The target was the FAD assembly factor SdhE from a Gammaproteobacteria bacterium.

Target sequence: MQTQTRDFSRLYWQCRRGMLELDLLLQGFMERRYHLLTRPQQRAFEQLLATSDQLLLEYLMGRTVPIDTEVANIVQQIRKAAEDQG

Starting antibody Fv, with VH and VL each numbered sequentially: VH: QVQLVQSGAEVKKPGASVKVSCKASGYTFPYAFMNWMRQAPGQGLEWMGWIMTRSGITTYADKFQGRVTFTLDTSISTAYMELSRLRSDDTAVYYCARYGHSEDTGEREVIWGQGTLVTVSS VL: DVVMTQSPLSLPVTLGQPASISCRSSQSLLQSNRKTLLHWYLQKPGQSPQLLIYEVSNRYSGVPDRFSGSGSGTDFTLKISRVEAEDVGVYYCMQEDPDSSTFGQGTKLEIK

Predicted starting complex, target first:
Amino acid sequence: MQTQTRDFSRLYWQCRRGMLELDLLLQGFMERRYHLLTRPQQRAFEQLLATSDQLLLEYLMGRTVPIDTEVANIVQQIRKAAEDQG
Amino acid sequence: QVQLVQSGAEVKKPGASVKVSCKASGYTFPYAFMNWMRQAPGQGLEWMGWIMTRSGITTYADKFQGRVTFTLDTSISTAYMELSRLRSDDTAVYYCARYGHSEDTGEREVIWGQGTLVTVSS
Amino acid sequence: DVVMTQSPLSLPVTLGQPASISCRSSQSLLQSNRKTLLHWYLQKPGQSPQLLIYEVSNRYSGVPDRFSGSGSGTDFTLKISRVEAEDVGVYYCMQEDPDSSTFGQGTKLEIK
Repeated sequence: MQTQTRDFSRLYWQCRRGMLELDLLLQGFMERRYHLLTRPQQRAFEQLLATSDQLLLEYLMGRTVPIDTEVANIVQQIRKAAEDQG
Repeated sequence: QVQLVQSGAEVKKPGASVKVSCKASGYTFPYAFMNWMRQAPGQGLEWMGWIMTRSGITTYADKFQGRVTFTLDTSISTAYMELSRLRSDDTAVYYCARYGHSEDTGEREVIWGQGTLVTVSS
Repeated sequence: DVVMTQSPLSLPVTLGQPASISCRSSQSLLQSNRKTLLHWYLQKPGQSPQLLIYEVSNRYSGVPDRFSGSGSGTDFTLKISRVEAEDVGVYYCMQEDPDSSTFGQGTKLEIK
């Protein structure tokens, strides 16, 4: 049925920020790595998505490090996943 | 310049199905959302759902759940909307609309097709 | 579903004068990703809708600066500082949601 598909689809949709660089990083991460995360890591990613676009860009560009350690780890995973994709 | 070109007008009987095509005439950015809307004659716009052009994941508005299907043929950059068990109140202009980014500038790009009139009459 | 209510439904305006269109939602449009996905479209006679304003107040590319959007929560406004002949058509507000996007009823703008 669509209940689990809707949950993933809603989260994937929430990765759309309207800025090309954010959309590439976040949606790419959703497709490649999200299913590999533990549930606590998935919750940290969801928490990251509640961040404003400007601050989120600062995190993902490496200009600022989140104070929350779990969120900081997810940011590094997103950045590493983008590098591995090459 | 990305353009969305939709298939031509159709006349259908109640109970039939219709399949509307929406062809993108340029290179599409993979993280775009193809939305489908309709507009009954003289009425406002109604959202039917969307499909992600990269993954094919779909969401349908509750009103159309069970009657509508969105599909993609990525080899020809075409999205499809099929509506089944047509009723006379399904008579409308059907639109596709792509929410994505320009591959040249990265800026937000929202493009609508020209619309497809579907007439359902007995 | 979120109900979008526009006011007025018919708006006759003299060329060169300002116009204002109100849009009210039945619940807050603030999404969990901190976006307020309230958009304004213009549908000129015989044409597909075209995006004017996205996310409350951002003008879409190519849209003249006489168009502006504002609002928050449940109350939103589209303003045209000086109406021109090319502005004739039906204006729709739209709330974007992955499960249930909805449009207002439309406001028909006409030149007196």

All structures and binding effects here came from calculation, not experiment.

The first candidate, VH p.Thr59Asn + VL p.Lys35Tyr, was predicted to be harmless relative to the starting design, which served as the reference. Either residue at VH 59, in CDR-H2, only grazed target Ser9. In CDR-L1, lysine had rested against target Arg17 and formed a salt bridge with Asp53, whereas tyrosine merely brushed Ser52 and Asp53. That bridge therefore seemed dispensable. Neither mutation was kept.

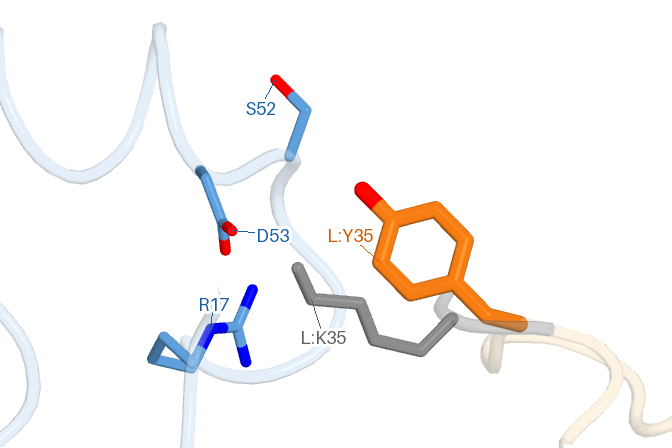
VL p.Lys35Tyr, with the old side chain gray, the new one orange, and target Arg17, Ser52 and Asp53 blue. The close-ups each come from a single predicted structure, whose polar contacts are dashed; the discussion ignores those that don't recur across predictions.

With VH p.Arg108Pro, in CDR-H3, the modelled interaction stayed about the same. Arginine had placed a positive charge near target Arg16, while proline lightly touched Gly18. Removing the possible repulsion brought no net gain, so the reference stood.

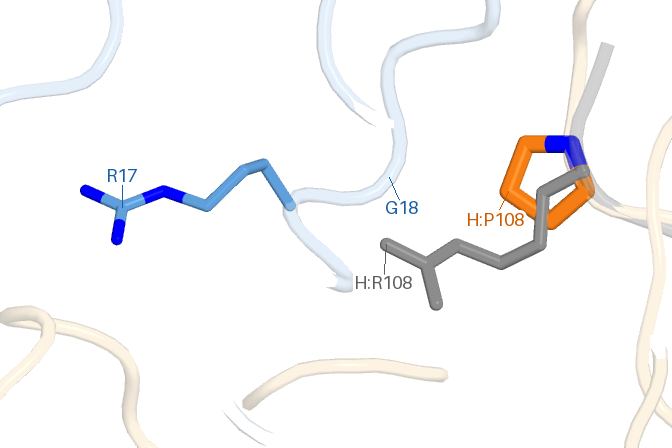
VH p.Arg108Pro beside target Arg17 and Gly18.

VL p.Glu96Tyr, in CDR-L3, was predicted to impair binding. Glutamate had lain against target Trp13 and paired with Arg16. The mutant could not be placed reliably, so its contacts were unknown, but a neutral, bulky ring could not have supplied that charge pairing.

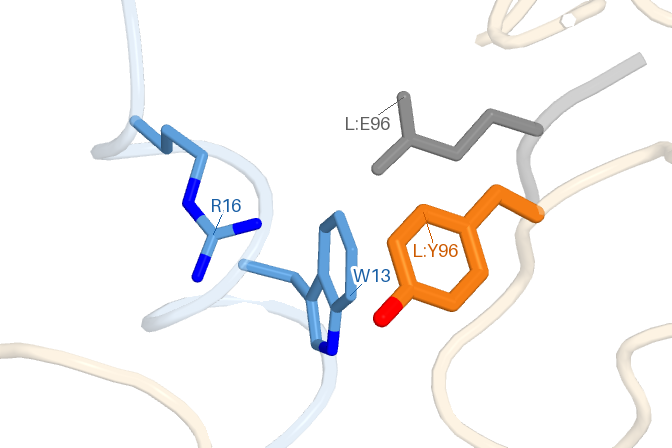
VL p.Glu96Tyr with target Trp13 and Arg16.

VL p.Lys35Asp made the antibody less likely to bind, by the model. No dependable arrangement emerged to compare with lysine's contacts to target Arg17 and Asp53. Since neutral tyrosine had been tolerated, repulsion from Asp53 was a likelier cause than loss of the salt bridge alone.

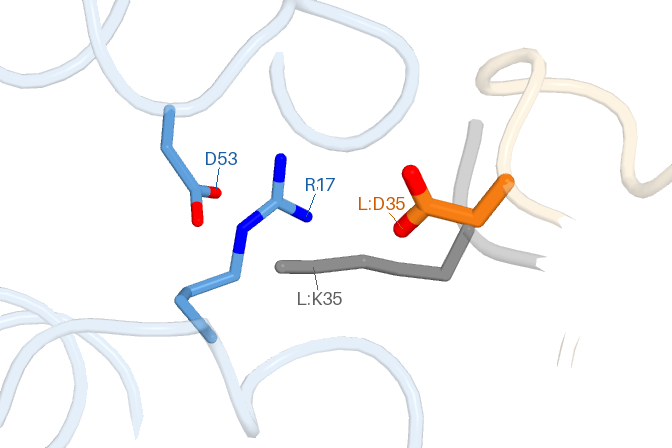
VL p.Lys35Asp near target Arg17 and Asp53.

The modelled interaction got weaker with VL p.Glu96Arg. The resulting geometry was uncertain, but the mutation put a positive charge where glutamate had paired with target Arg16. Together with the tyrosine result, this suggested that the site needed an acid.

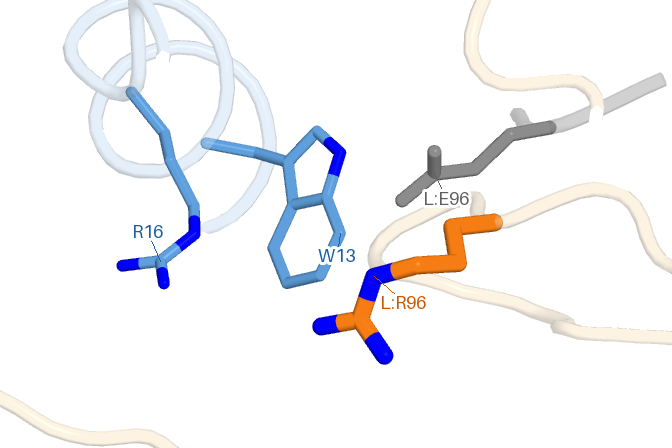
VL p.Glu96Arg alongside target Trp13 and Arg16.

VL p.Asp97Ser, next along CDR-L3, was predicted to stabilize the complex, and this candidate became the reference. Aspartate had formed a salt bridge with target Arg10; serine only skimmed Trp13. These contacts did not explain the gain. Possibly, with VL Asp99 already pairing with Arg10, another acid crowded the loop with negative charge.

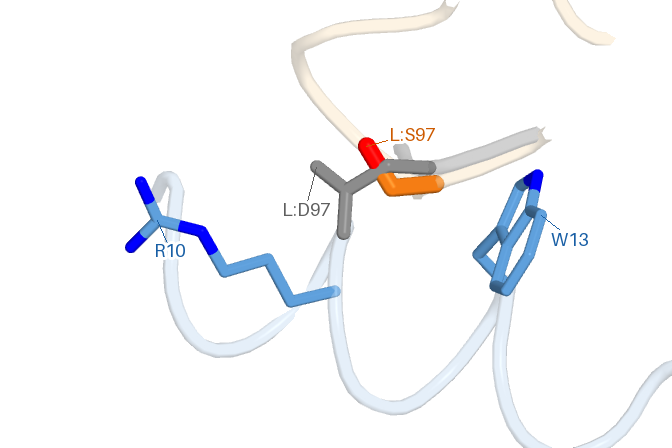
VL p.Asp97Ser with target Arg10 and Trp13.

VL p.Arg34Val + VL p.Ser97Trp was predicted to be very harmful. In the reference, the CDR-L1 arginine had leaned on target Ala50 and Ser52, and the serine had sat at the edge of Trp13. The mutant had no credible placement. Lost arginine contacts or crowding by tryptophan could each have been responsible.

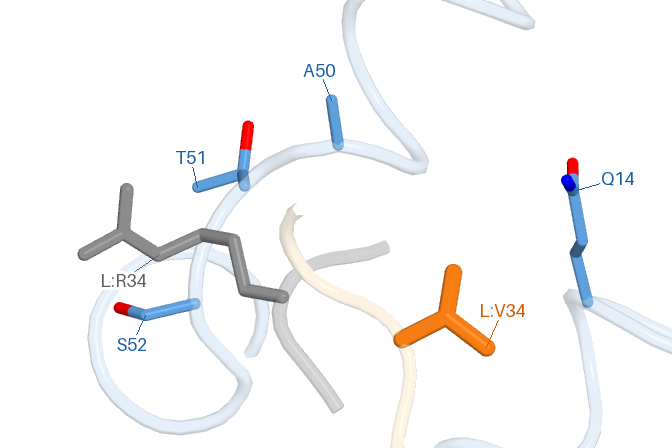
VL p.Arg34Val near target Gln14, Ala50, Thr51 and Ser52.

VH p.Ile57Leu + VH p.Arg108Thr left predicted binding essentially unchanged and was not retained. In CDR-H2, isoleucine had contacted target Phe8, and leucine also reached Gln4 and Tyr12. At VH 108, faint contact with target Arg17 and Gly18 became faint contact with Gly18 alone. A wider footprint thus did not guarantee a better prediction.

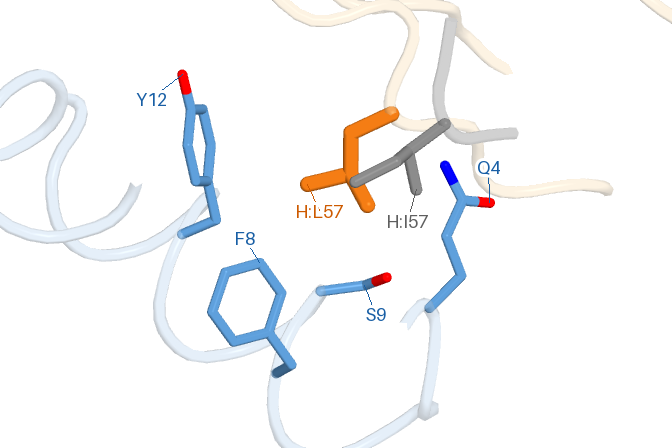
VH p.Ile57Leu among target Gln4, Phe8, Ser9 and Tyr12.

VH p.Met52Ala, in CDR-H2, was predicted to improve binding and was carried forward. Alanine retained methionine's contact with target Tyr12, while nearby VH Ser55 gained a hydrogen bond to Tyr12 and packing against Tyr12 and Glu31. VL Lys35, meanwhile, lost its hold on target Arg17. The smaller side chain probably let CDR-H2 settle closer around the tyrosine.

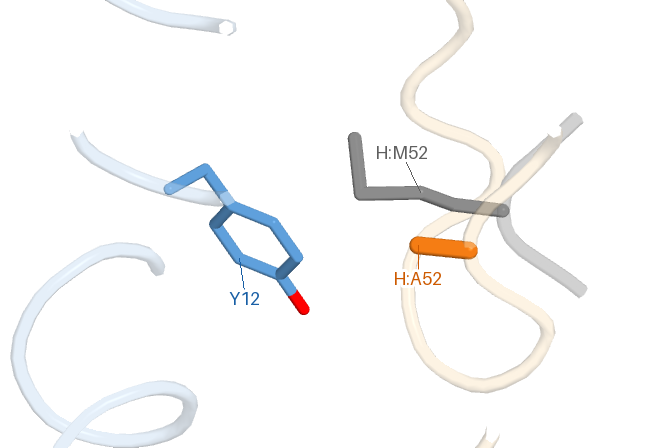
VH p.Met52Ala beside target Tyr12.

On this new reference, VH p.Ile57Leu alone was predicted to be harmless, and it was not adopted. Isoleucine now touched target Met1, Gln4, Phe8, Ser9 and Tyr12. Leucine kept only Phe8, Ser9 and Tyr12, and the VH Thr58 backbone lost its hydrogen bond to Gln4. The target's extreme N-terminus apparently contributed little.

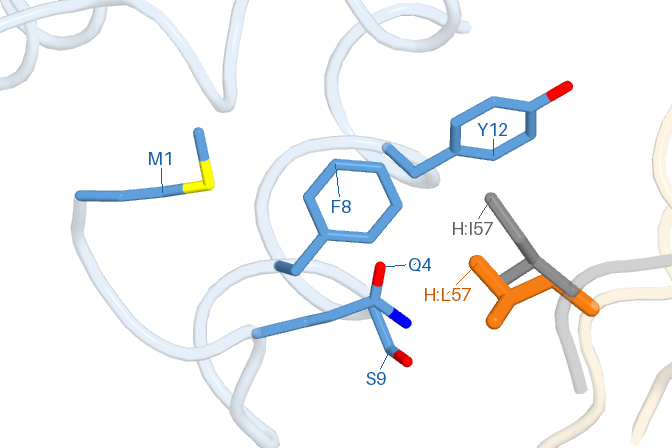
VH p.Ile57Leu with target Met1, Gln4, Phe8, Ser9 and Tyr12.

VH p.Phe33Tyr + VL p.Ser32Thr was predicted to destabilize the complex. The CDR-H1 ring still lay against target Tyr12, Trp13 and Arg16, and its new hydroxyl bonded to the Tyr12 backbone. Either residue at VL 32, in CDR-L1, scarcely reached target Ala50. VL Lys35 regained a hydrogen bond to the target Arg17 backbone, while VH Thr58 lost its bond to Gln4. Burying the hydroxyl may have cost more than it returned, though this pair alone could not assign blame.

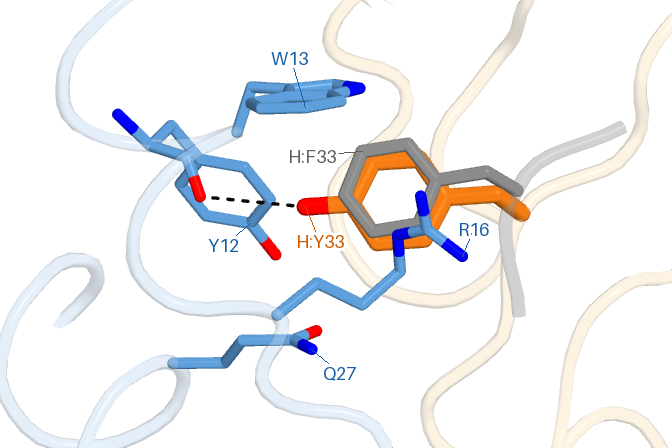
VH p.Phe33Tyr among target Tyr12, Trp13, Arg16 and Gln27.

With VH p.Ile57Lys, the modelled interaction became much weaker. Isoleucine had covered a patch including target Phe8 and Tyr12, and the lysine variant yielded no trustworthy structure of the complex. Given the tolerance for leucine, this aromatic surface probably required a nonpolar partner.

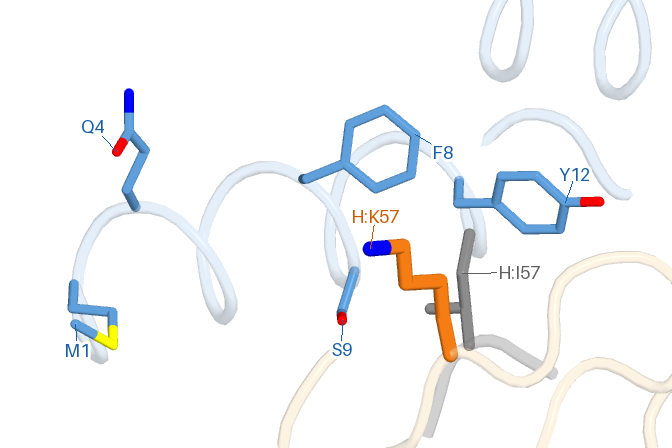
VH p.Ile57Lys near target Met1, Gln4, Phe8, Ser9 and Tyr12.

VH p.Trp50Ser, also in CDR-H2, was predicted to be harmful. Tryptophan had pressed against target Trp13, whereas serine made no consistent contact. VH Tyr31 gained packing with target Gln27 and Gly28, and VL Ser32 a hydrogen bond to Gln14, but these apparently could not replace the large ring.

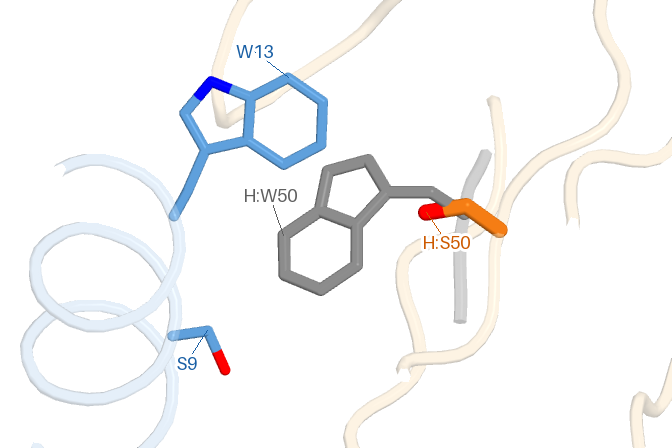
VH p.Trp50Ser with target Ser9 and Trp13.

The candidate carrying VH p.Ser55Pro + VL p.Ser32Thr was more likely to bind, by the model, and became the reference. Proline stayed against target Tyr12 but gave up serine's hydrogen bond to it and the contact with Glu31. VL 32 still only grazed target Ala50. In CDR-H1, VH Phe29 gained packing with target Leu20 and Leu24, and VH Tyr31 with Gln27, while CDR-H2 released Gln4. Proline may have stiffened its loop in a way that seated VH better.

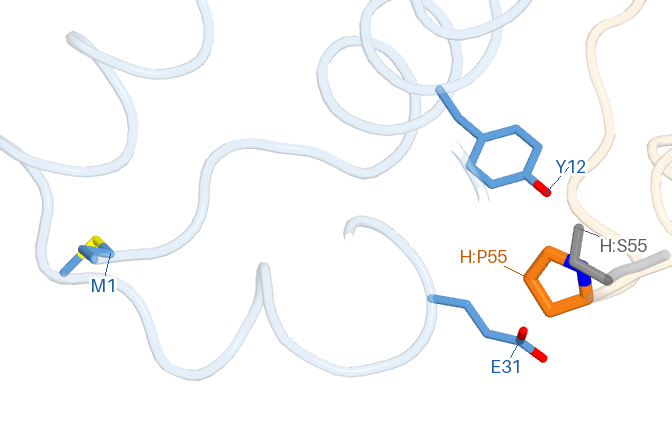
VH p.Ser55Pro beside target Met1, Tyr12 and Glu31.

VL p.Glu96Thr + VL p.Ser97Thr was predicted to impair binding. Threonine at VL 96 lost the salt bridge to target Arg16 and most contact with Trp13, while VL 97 remained marginal. VH Arg108 came near the like charge of Arg16, VH Trp50 left target Ser9, and CDR-H2 regained Gln4. The missing acid was the likeliest cause, given the earlier single mutations at VL 96.

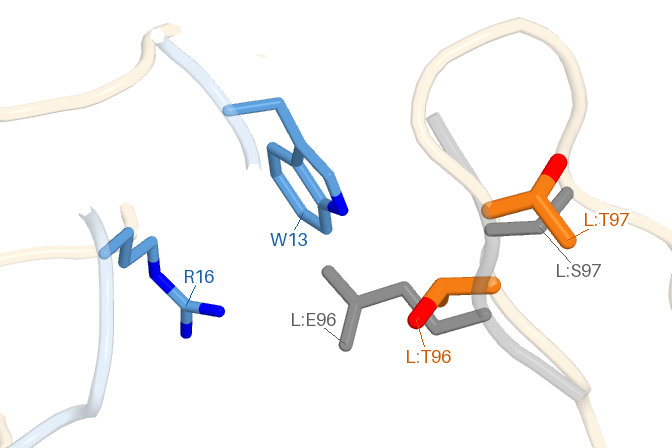
VL p.Glu96Thr + VL p.Ser97Thr with target Trp13 and Arg16.

The reversion VL p.Thr32Ser was predicted to be neutral, so threonine stayed. Both residues just brushed target Ala50, although VH Pro55 gained contact with Glu31. Isolating VL 32 in this way suggested that VH p.Ser55Pro had driven the earlier gain, and VH p.Phe33Tyr the earlier loss.

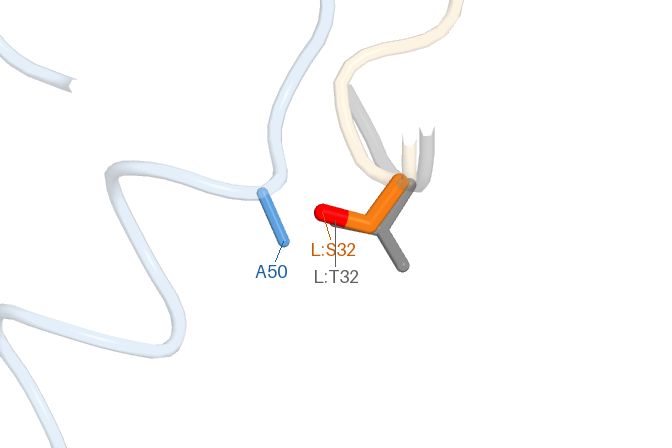
VL p.Thr32Ser near target Ala50.

With VH p.Phe29Trp + VL p.Leu37Met, the modelled interaction held steady, and the reference was unchanged. Tryptophan covered target Leu20 and Leu24 as phenylalanine had, and methionine in CDR-L1 took over leucine's contact with Trp13. Both sites seemed to accept another hydrophobic side chain.

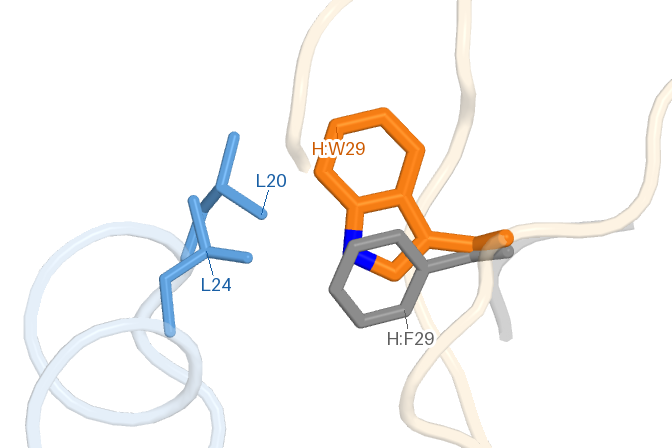
VH p.Phe29Trp alongside target Leu20 and Leu24.

The best design overall carried VH p.Met52Ala + VH p.Ser55Pro + VL p.Ser32Thr + VL p.Asp97Ser. By the model, it was far more likely to bind than the starting antibody, and its interface was confidently predicted.

Final sequence: VH: QVQLVQSGAEVKKPGASVKVSCKASGYTFPYAFMNWMRQAPGQGLEWMGWIATRPGITTYADKFQGRVTFTLDTSISTAYMELSRLRSDDTAVYYCARYGHSEDTGEREVIWGQGTLVTVSS VL: DVVMTQSPLSLPVTLGQPASISCRSSQSLLQTNRKTLLHWYLQKPGQSPQLLIYEVSNRYSGVPDRFSGSGSGTDFTLKISRVEAEDVGVYYCMQESPDSSTFGQGTKLEIK

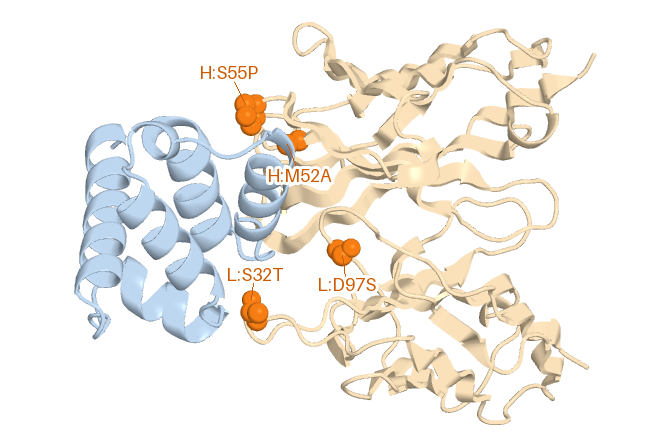
The whole final complex, with the target pale blue, the binder pale orange, and side chains that differ from the start as orange spheres.

The predictions favored a binder that surrounded target Tyr12 and Trp13 with nonpolar side chains: aromatic VH Phe33 and Trp50, an aliphatic residue at VH 57, and support from VL Leu37 and Pro98. Beside Tyr12, they preferred compact alanine at VH 52 and proline at VH 55. An aromatic residue at VH 29 covered target Leu20 and Leu24. The clearest charge preference was for glutamate at VL 96, opposite target Arg16, while small, neutral serine suited VL 97. VH His101 hydrogen-bonded to target Asp23 and nearby backbone, and VH Arg54 and VL Asp99 paired with target Glu31 and Arg10 respectively, though none of these was varied.

The predictions disfavored replacing VL Glu96, placing an acid at VL 35 or lysine at VH 57, shrinking VH Trp50 to serine, combining valine at VL 34 with tryptophan at VL 97, and probably adding a hydroxyl to VH Phe33. Around the target's aromatic residues, a close fit appeared to matter more than additional polar bonds.